# Mutating a nanobody against an acyl carrier protein

Our target was the actinorhodin polyketide synthase acyl carrier protein from Streptomyces coelicolor.

The target sequence: MATLLTTDDLRRALVECAGETDGTDLSGDFLDLRFEDIGYDSLALMETAARLESRYGVSIPDDVAGRVDTPRELLDLINGALAEAA

The starting nanobody, numbered sequentially along the chain: QVQLQESGGGLVQPGGSLRLSCAASGFTISERTMSWVRQAPGEGREWVSSIIAGGDSTYYADSVKGRFTIARDNVKNTLYLLMDSLKSDDTAVYYCARTPYYGTTDATSWGQGTQVTVSS

Modelled complex:
């Protein structure tokens, strides 16, 4: 079966894509915070999704990825795609 | 071979309830994202609900939130849709589907469908 992303895997990807813009501390419970409230605009979100797609070998349509509001929703999309690809 | 078989549809009055079942074979439903998709006469397919592989997150279309509940029984390898407070707009053929992610009508496997009719 495909290895699913953990919360920590997602945290690392989000921090990596934010670069030096660390207006948020993701060390706490972040899954249900809204992306706009933690400093991720739509471009940063799309870049994060693209990095995850490339790293894990999955494909999510841009309109689907663009609809997520929280990290939990993004995690669920990627993990769903990973399970299906297996 | 992957097979999905729905049951439990029928005729109900507005405000009524139904439970749809989908027996799956050829794969383990807890390892896949499973969805309900519906199609009213003369309309395109509309995603209704999903339950996520590897977790228990559930997602619902706005039109059914608070009224429908998706669930699965991993021992019976069966997906359910519990429908409450049914409205005439819920009349459709309901399909059980294996989908690559939630919120899509782009399924990798489909059941045959079960008719739900909400009519006085």
């Amino acid at each position: 079966m495909a290895t699913l992303l953990t919360t920590d895997d997602l945290r690392r990807a989000l921090v990596e894509c934010a670069g030096e813009t660390d207006g948020t501390d993701l060390s706490g419970d972040f899954l249900d915070l809204r992306f706009e409230d933690i400093g991720y605009d739509s471009l940063a979100l799309m870049e994060t999704a693209a990095r995850l797609e490339s790293r894990y070998g999955v494909s999510i349509p841009d309109d689907v990825a663009g609809r997520v509001d929280t990290p939990r929703e993004l995690l669920d999309l990627i993990n769903g795609a990973l399970a299906e690809a297996a | 071979q992957v097979q999905l078989q729905e049951s439990g549809g029928g005729l109900v009055q507005p405000g009524g309830s139904l439970r749809l079942s989908c027996a799956a074979s050829g794969f383990t439903i807890s390892e896949r994202t499973m969805s309900w998709v519906r199609q009213a006469p003369g309309e395109g397919r509309e995603w209704v609900s999903s339950i996520i592989a590897g977790g228990d997150s559930t997602y619902y279309a706005d039109s059914v939130k608070g009224r429908f509940t998706i669930a699965r029984d991993n021992v019976k390898n069966t997906l359910y849709l519990l429908m409450d407070s049914l409205k005439s707009d819920d009349t459709a053929v309901y399909y059980c589907a294996r989908t690559p992610y939630y919120g899509t009508t782009d399924a990798t496997s489909w059941g045959q469908g079960t008719q739900v009719t909400v009519s006085s």

All the structures and binding effects that follow were predicted by computation, and none was measured in a laboratory.

## CDR3 near the target's Arg67 and Glu84

The G103Y+T108K variant was built from the starting nanobody, and its predicted binding was neither stronger nor weaker. In CDR3, Gly103 had only grazed the target's Arg67, whereas tyrosine hydrogen-bonded to that arginine and rested against both it and the target's Val64. Meanwhile, Lys108 gave up the hydrogen bond and packing that threonine had made with the target's Glu84. Gain and loss may have cancelled, and the starting design remained the current lead.

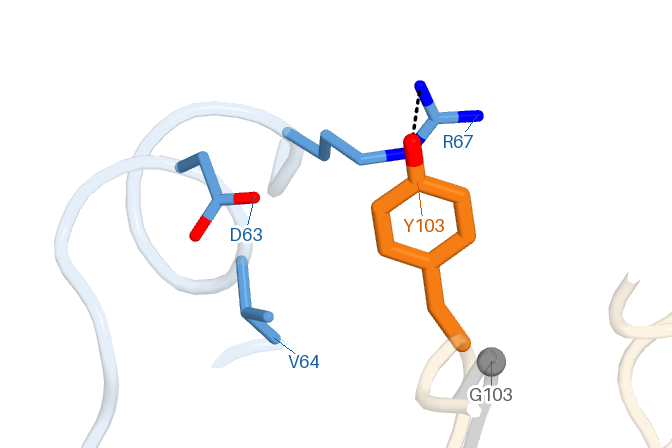
G103Y beside the target's Asp63, Val64 and Arg67, with the old side chain in gray, the new one in orange and target residues in blue. Each close-up shows one of several predicted models, with close polar atoms joined by dashes; the description keeps to bonds found in a majority of the models.

## The loops along the target's last helix and N-terminus

Relative to the current lead, R32Y+T33V+I52Y was predicted to bind better. In CDR1, Tyr32 lost arginine's hydrogen bond to the backbone of the target's Ala83, and Val33 skimmed the target's Gly80 just as threonine had. In CDR2, Tyr52 lay against the target's Asp76, like the isoleucine before it. So where did the gain come from? The contacts did not tell us. All three mutations were carried forward.

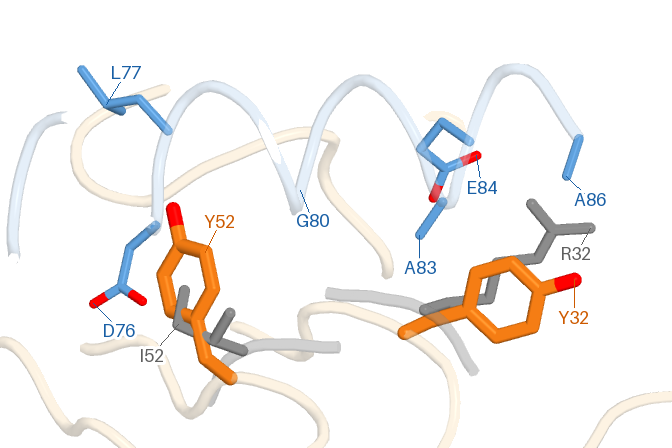
R32Y and I52Y, with target residues including Asp76, Gly80, Ala83 and Glu84.

Next came T28P+G54V+T58I, which left predicted affinity about as it was. Binder positions 28 and 58 had no lasting contact with the target before or after. Val54, in CDR2, reached the target's Leu4, which glycine had not. Elsewhere CDR1 settled against the target's Met1, Ala83 and Glu84, while the binder's Gly103 lost a backbone hydrogen bond to the target's Arg67. The current lead stayed in place.

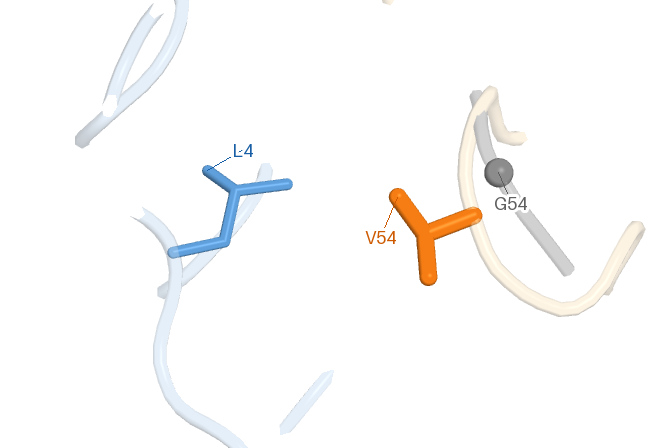
G54V, from the triple mutant, beside the target's Leu4.

The G54V single variant was then built from the current lead, and it was the weaker binder in the prediction. We saw the same contact with the target's Leu4, the same CDR1 gains and the same lost hydrogen bond. Glycine allows backbone shapes that valine resists, so the loop may have paid for its new contact in strain. The contacts did not explain why the triple mutant had escaped that cost.

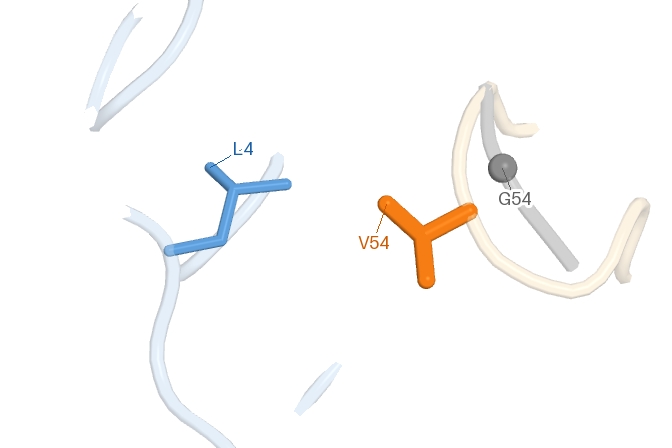
G54V on its own, beside the target's Leu4.

Compared with the current lead, G55S+Y101M was expected to bind worse. Ser55 gave CDR2 a hydrogen bond to the target's Asp76, where glycine had offered nothing steady. In CDR3, Tyr101 had covered a hydrophobic patch made of the target's Ile60, Pro61, Val64 and Leu77, and methionine kept all but Val64. The binder's Tyr59 also stopped packing against the target's Asp76. Perhaps a flat ring suited the patch better than a flexible chain, but neither mutation was tested alone.

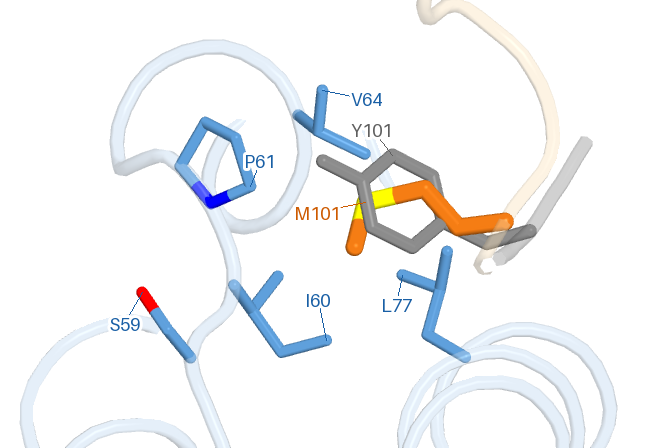
Y101M among the target's Ile60, Pro61, Val64 and Leu77.

As for V33T+Y52F+P100K, it weakened predicted affinity. In the current lead, Val33 sat at the edge of the target's Gly80, and Tyr52 leaned on its Asp76. Pro100, in CDR3, lay against the target's Glu84 and shared a backbone hydrogen bond with its Ala81. The variant could not be placed reliably on the target, so we had no new contacts to compare and no single mutation to blame.

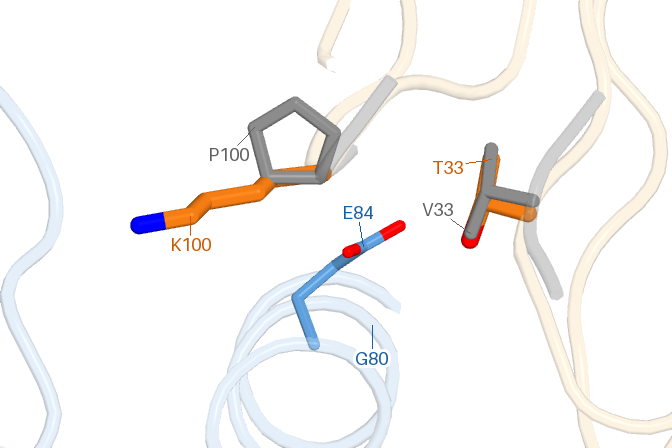
P100K and V33T, with the target's Gly80 and Glu84.

## CDR2 around the target's Leu4, Arg72 and Asp76

The A53P+G54V+G55S variant, built from the same current lead, came out as the stronger predicted binder. None of the old residues had held a steady contact. Now Pro53 and Val54 both pressed on the target's Leu4, and the valine also reached its Thr6. Ser55 hydrogen-bonded to the target's Asp76 and made a backbone hydrogen bond with its Arg72. The whole binder shifted, bringing its Ser57 onto that arginine and loosening some CDR3 contacts.

Remember that G54V had lost alone, and G55S had been part of a losing pair. Proline may have shaped the loop so that both neighbors fitted, although that was only an inference. The three went forward together.

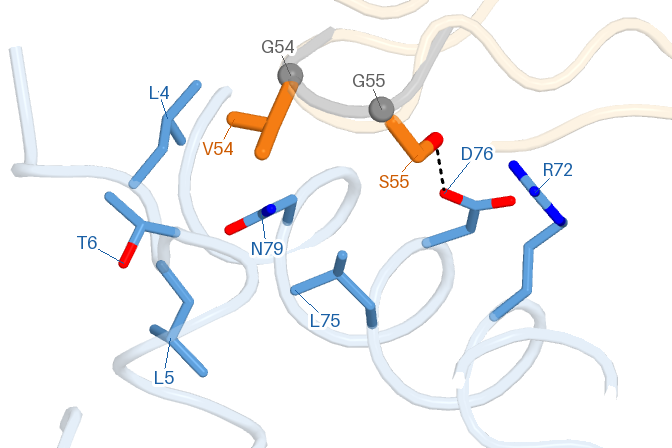
G54V and G55S near the target's Leu4, Thr6, Arg72 and Asp76, with the old binder laid onto the new pose.

Relative to this new current lead, E31W+V54L+S57R was predicted to bind far worse. The binder's Glu31 had only brushed the target's Leu4 and Ala83. Its Val54, however, had been seated on the target's Leu4 and Thr6, and its Ser57 had hydrogen-bonded to the target's Arg72 and Asp76. No trustworthy pose emerged for the variant. Every replacement was larger, and Arg57 could have brought a positive charge beside the target's Arg72, so crowding and repulsion were both plausible.

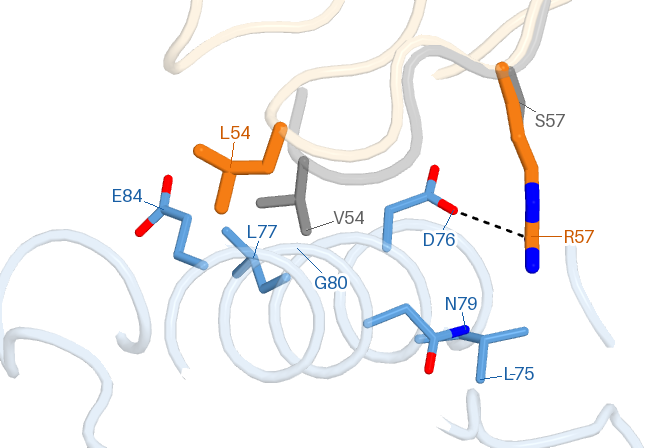
V54L and S57R, with the old binder laid onto the new pose and target residues including Leu75, Asp76 and Asn79.

Then came Y52F+S55T, which improved predicted affinity. Phe52 lay against the target's Asp76 just as tyrosine had. Thr55 kept serine's hydrogen bond to that aspartate and, while losing the backbone bond with the target's Arg72, added packing against its Leu75 and Asp76. Threonine carries a methyl group beside its hydroxyl, which would suit a spot where a leucine adjoins an acid. The binder's Tyr59 and Tyr101 also regained packing, on the target's Glu73 and Leu77 respectively. Both mutations joined the current lead and shared the credit.

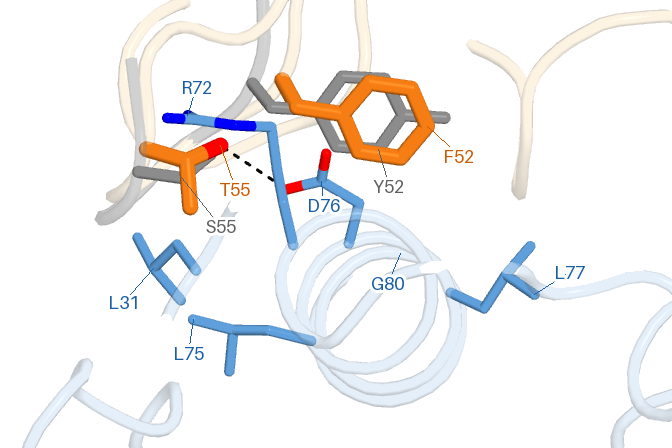
S55T and Y52F, with target residues including Arg72, Leu75 and Asp76.

## The target's acidic residues Glu73, Asp76 and Glu84

The Y59K variant was built from the current lead and was computed to be the weaker binder. In CDR2, Tyr59 had spread across the target's Glu73 and Asp76 and hydrogen-bonded to the latter. Lysine replaced all of that with a salt bridge to Glu73, and the binder's Ser57 and Tyr101 lost packing too. An exposed charge pair competes with water, and here it apparently could not repay the loss of the ring and its hydroxyl.

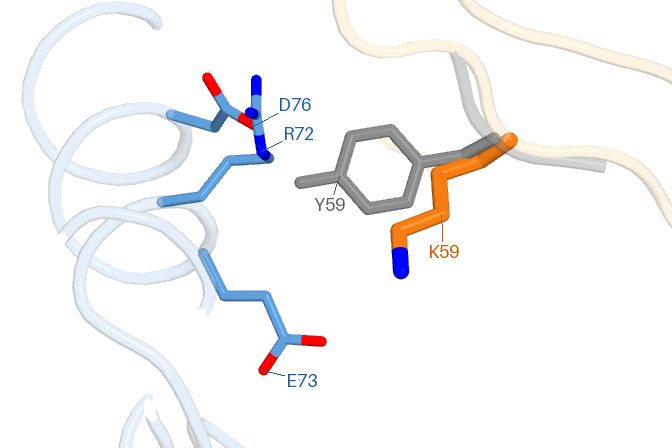
Y59K beside the target's Arg72, Glu73 and Asp76.

Set against the current lead, E31I+Y59N+R98T was expected to bind about the same. Asn59 lost tyrosine's hold on the target, and Thr98 in CDR3 gave up arginine's salt bridge to the target's Glu84. In return, Ile31 settled on the target's Leu4, which glutamate had hardly reached, and the binder's Thr55, Pro100 and Tyr101 picked up contacts. Those gains may have covered the losses. None of these mutations was kept.

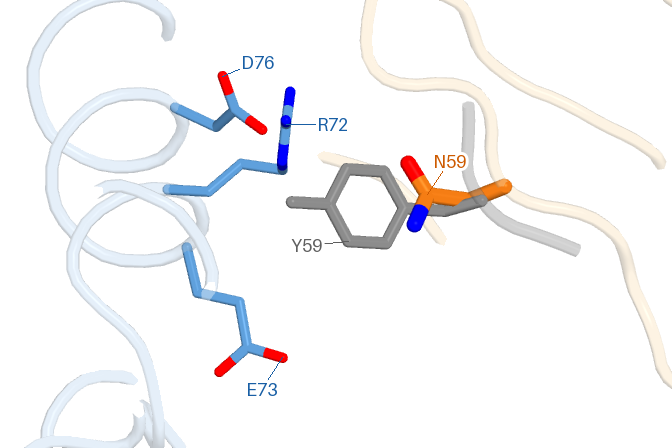
Y59N beside the target's Arg72, Glu73 and Asp76.

As for P100K alone, it slightly improved predicted affinity. By this stage the binder's Pro100 only skirted the target's Gly80, Ala81 and Glu84. Lysine's longer chain lay against the last two, and the binder's Tyr32 also closed onto that glutamate. A positive charge near an acid may have helped, though no salt bridge appeared. This mutation had earlier belonged to a losing trio, when the proline was more closely engaged. This time it was carried forward.

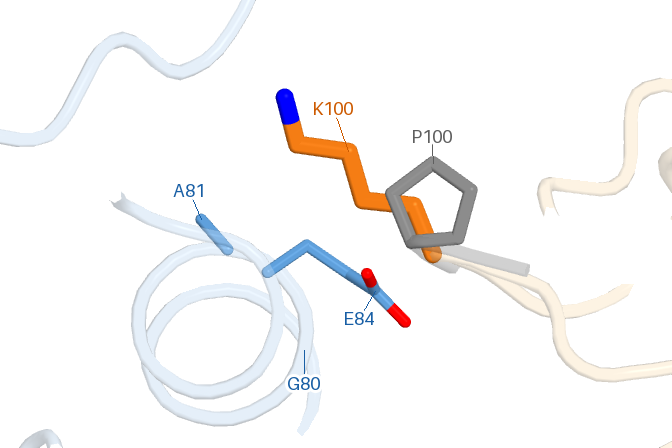
P100K beside the target's Gly80, Ala81 and Glu84.

The F52Y+Y102F variant, built from that current lead, was modelled as neither stronger nor weaker. Either ring at binder position 52 rested on the target's Asp76. In CDR3, Tyr102 had made only glancing contact with the target's Glu73, and phenylalanine made none that lasted. Neither hydroxyl seemed to matter much, and the current lead was unchanged.

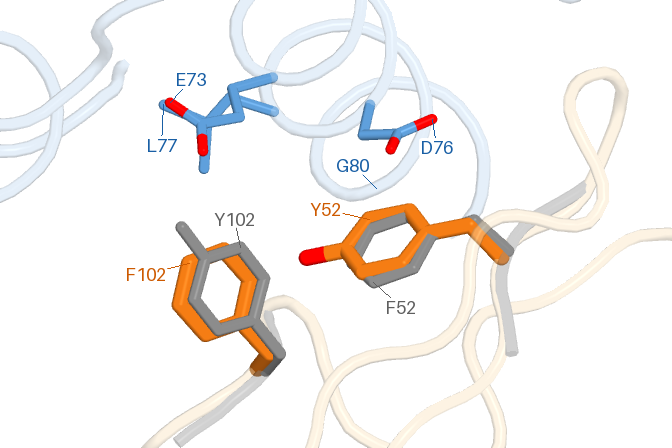
F52Y and Y102F, with the target's Glu73, Asp76, Leu77 and Gly80.

Relative to the current lead, F52Y+Y59E was predicted to bind worse. Tyr52 again kept the packing on the target's Asp76, but Glu59 lost tyrosine's contacts with that residue and the target's Glu73. Since F52Y had just been tolerated in another pair, suspicion fell on Y59E, which removed a ring and put a negative charge near an acidic surface.

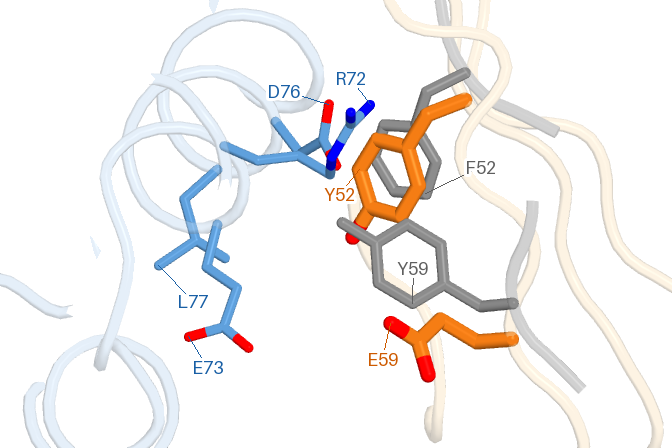
Y59E and F52Y, with the target's Arg72, Glu73, Asp76 and Leu77.

## The whole interface

The best design overall carried R32Y+T33V+I52F+A53P+G54V+G55T+P100K. It was predicted to bind far better than the starting nanobody, with moderate confidence in the modelled interface.

Its sequence: QVQLQESGGGLVQPGGSLRLSCAASGFTISEYVMSWVRQAPGEGREWVSSIFPVTDSTYYADSVKGRFTIARDNVKNTLYLLMDSLKSDDTAVYYCARTKYYGTTDATSWGQGTQVTVSS

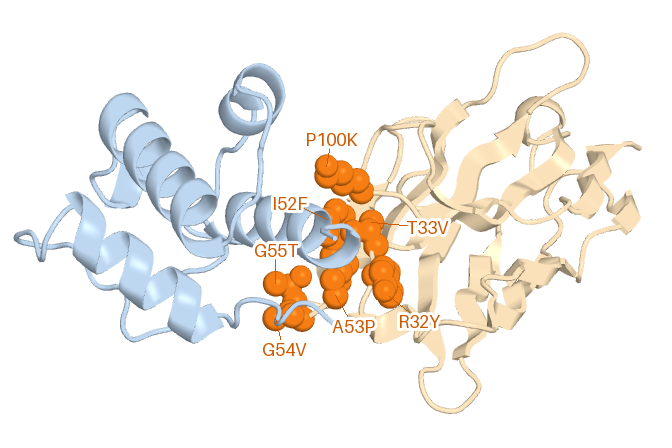
The whole final complex, with the target in pale blue, the binder in pale orange and side chains that differ from the start as orange spheres.

So what did this target want from a binder? The predictions favored a CDR2 gathered around the target's Asp76, with an aromatic ring at 52 and hydroxyl groups from Thr55, Ser57 and Tyr59. Beside these, the compact, nonpolar Pro53 and Val54 covered the target's Leu4, although the valine featured in a gain only when its neighbors changed with it. Farther along the helix, the binder's Tyr101 lay on the target's Leu77, while its Tyr32, Thr108 and positively charged Arg98 and Lys100 surrounded the target's Glu84. Arg98 and Thr108 could each be replaced without net loss when other mutations came along.

The predictions went against a charge of either sign at binder position 59, against enlarging 31, 54 and 57 together and, less certainly, against methionine at 101. Acidic as this surface was, they favored close packing and well-placed hydroxyl groups over simply adding positive charge.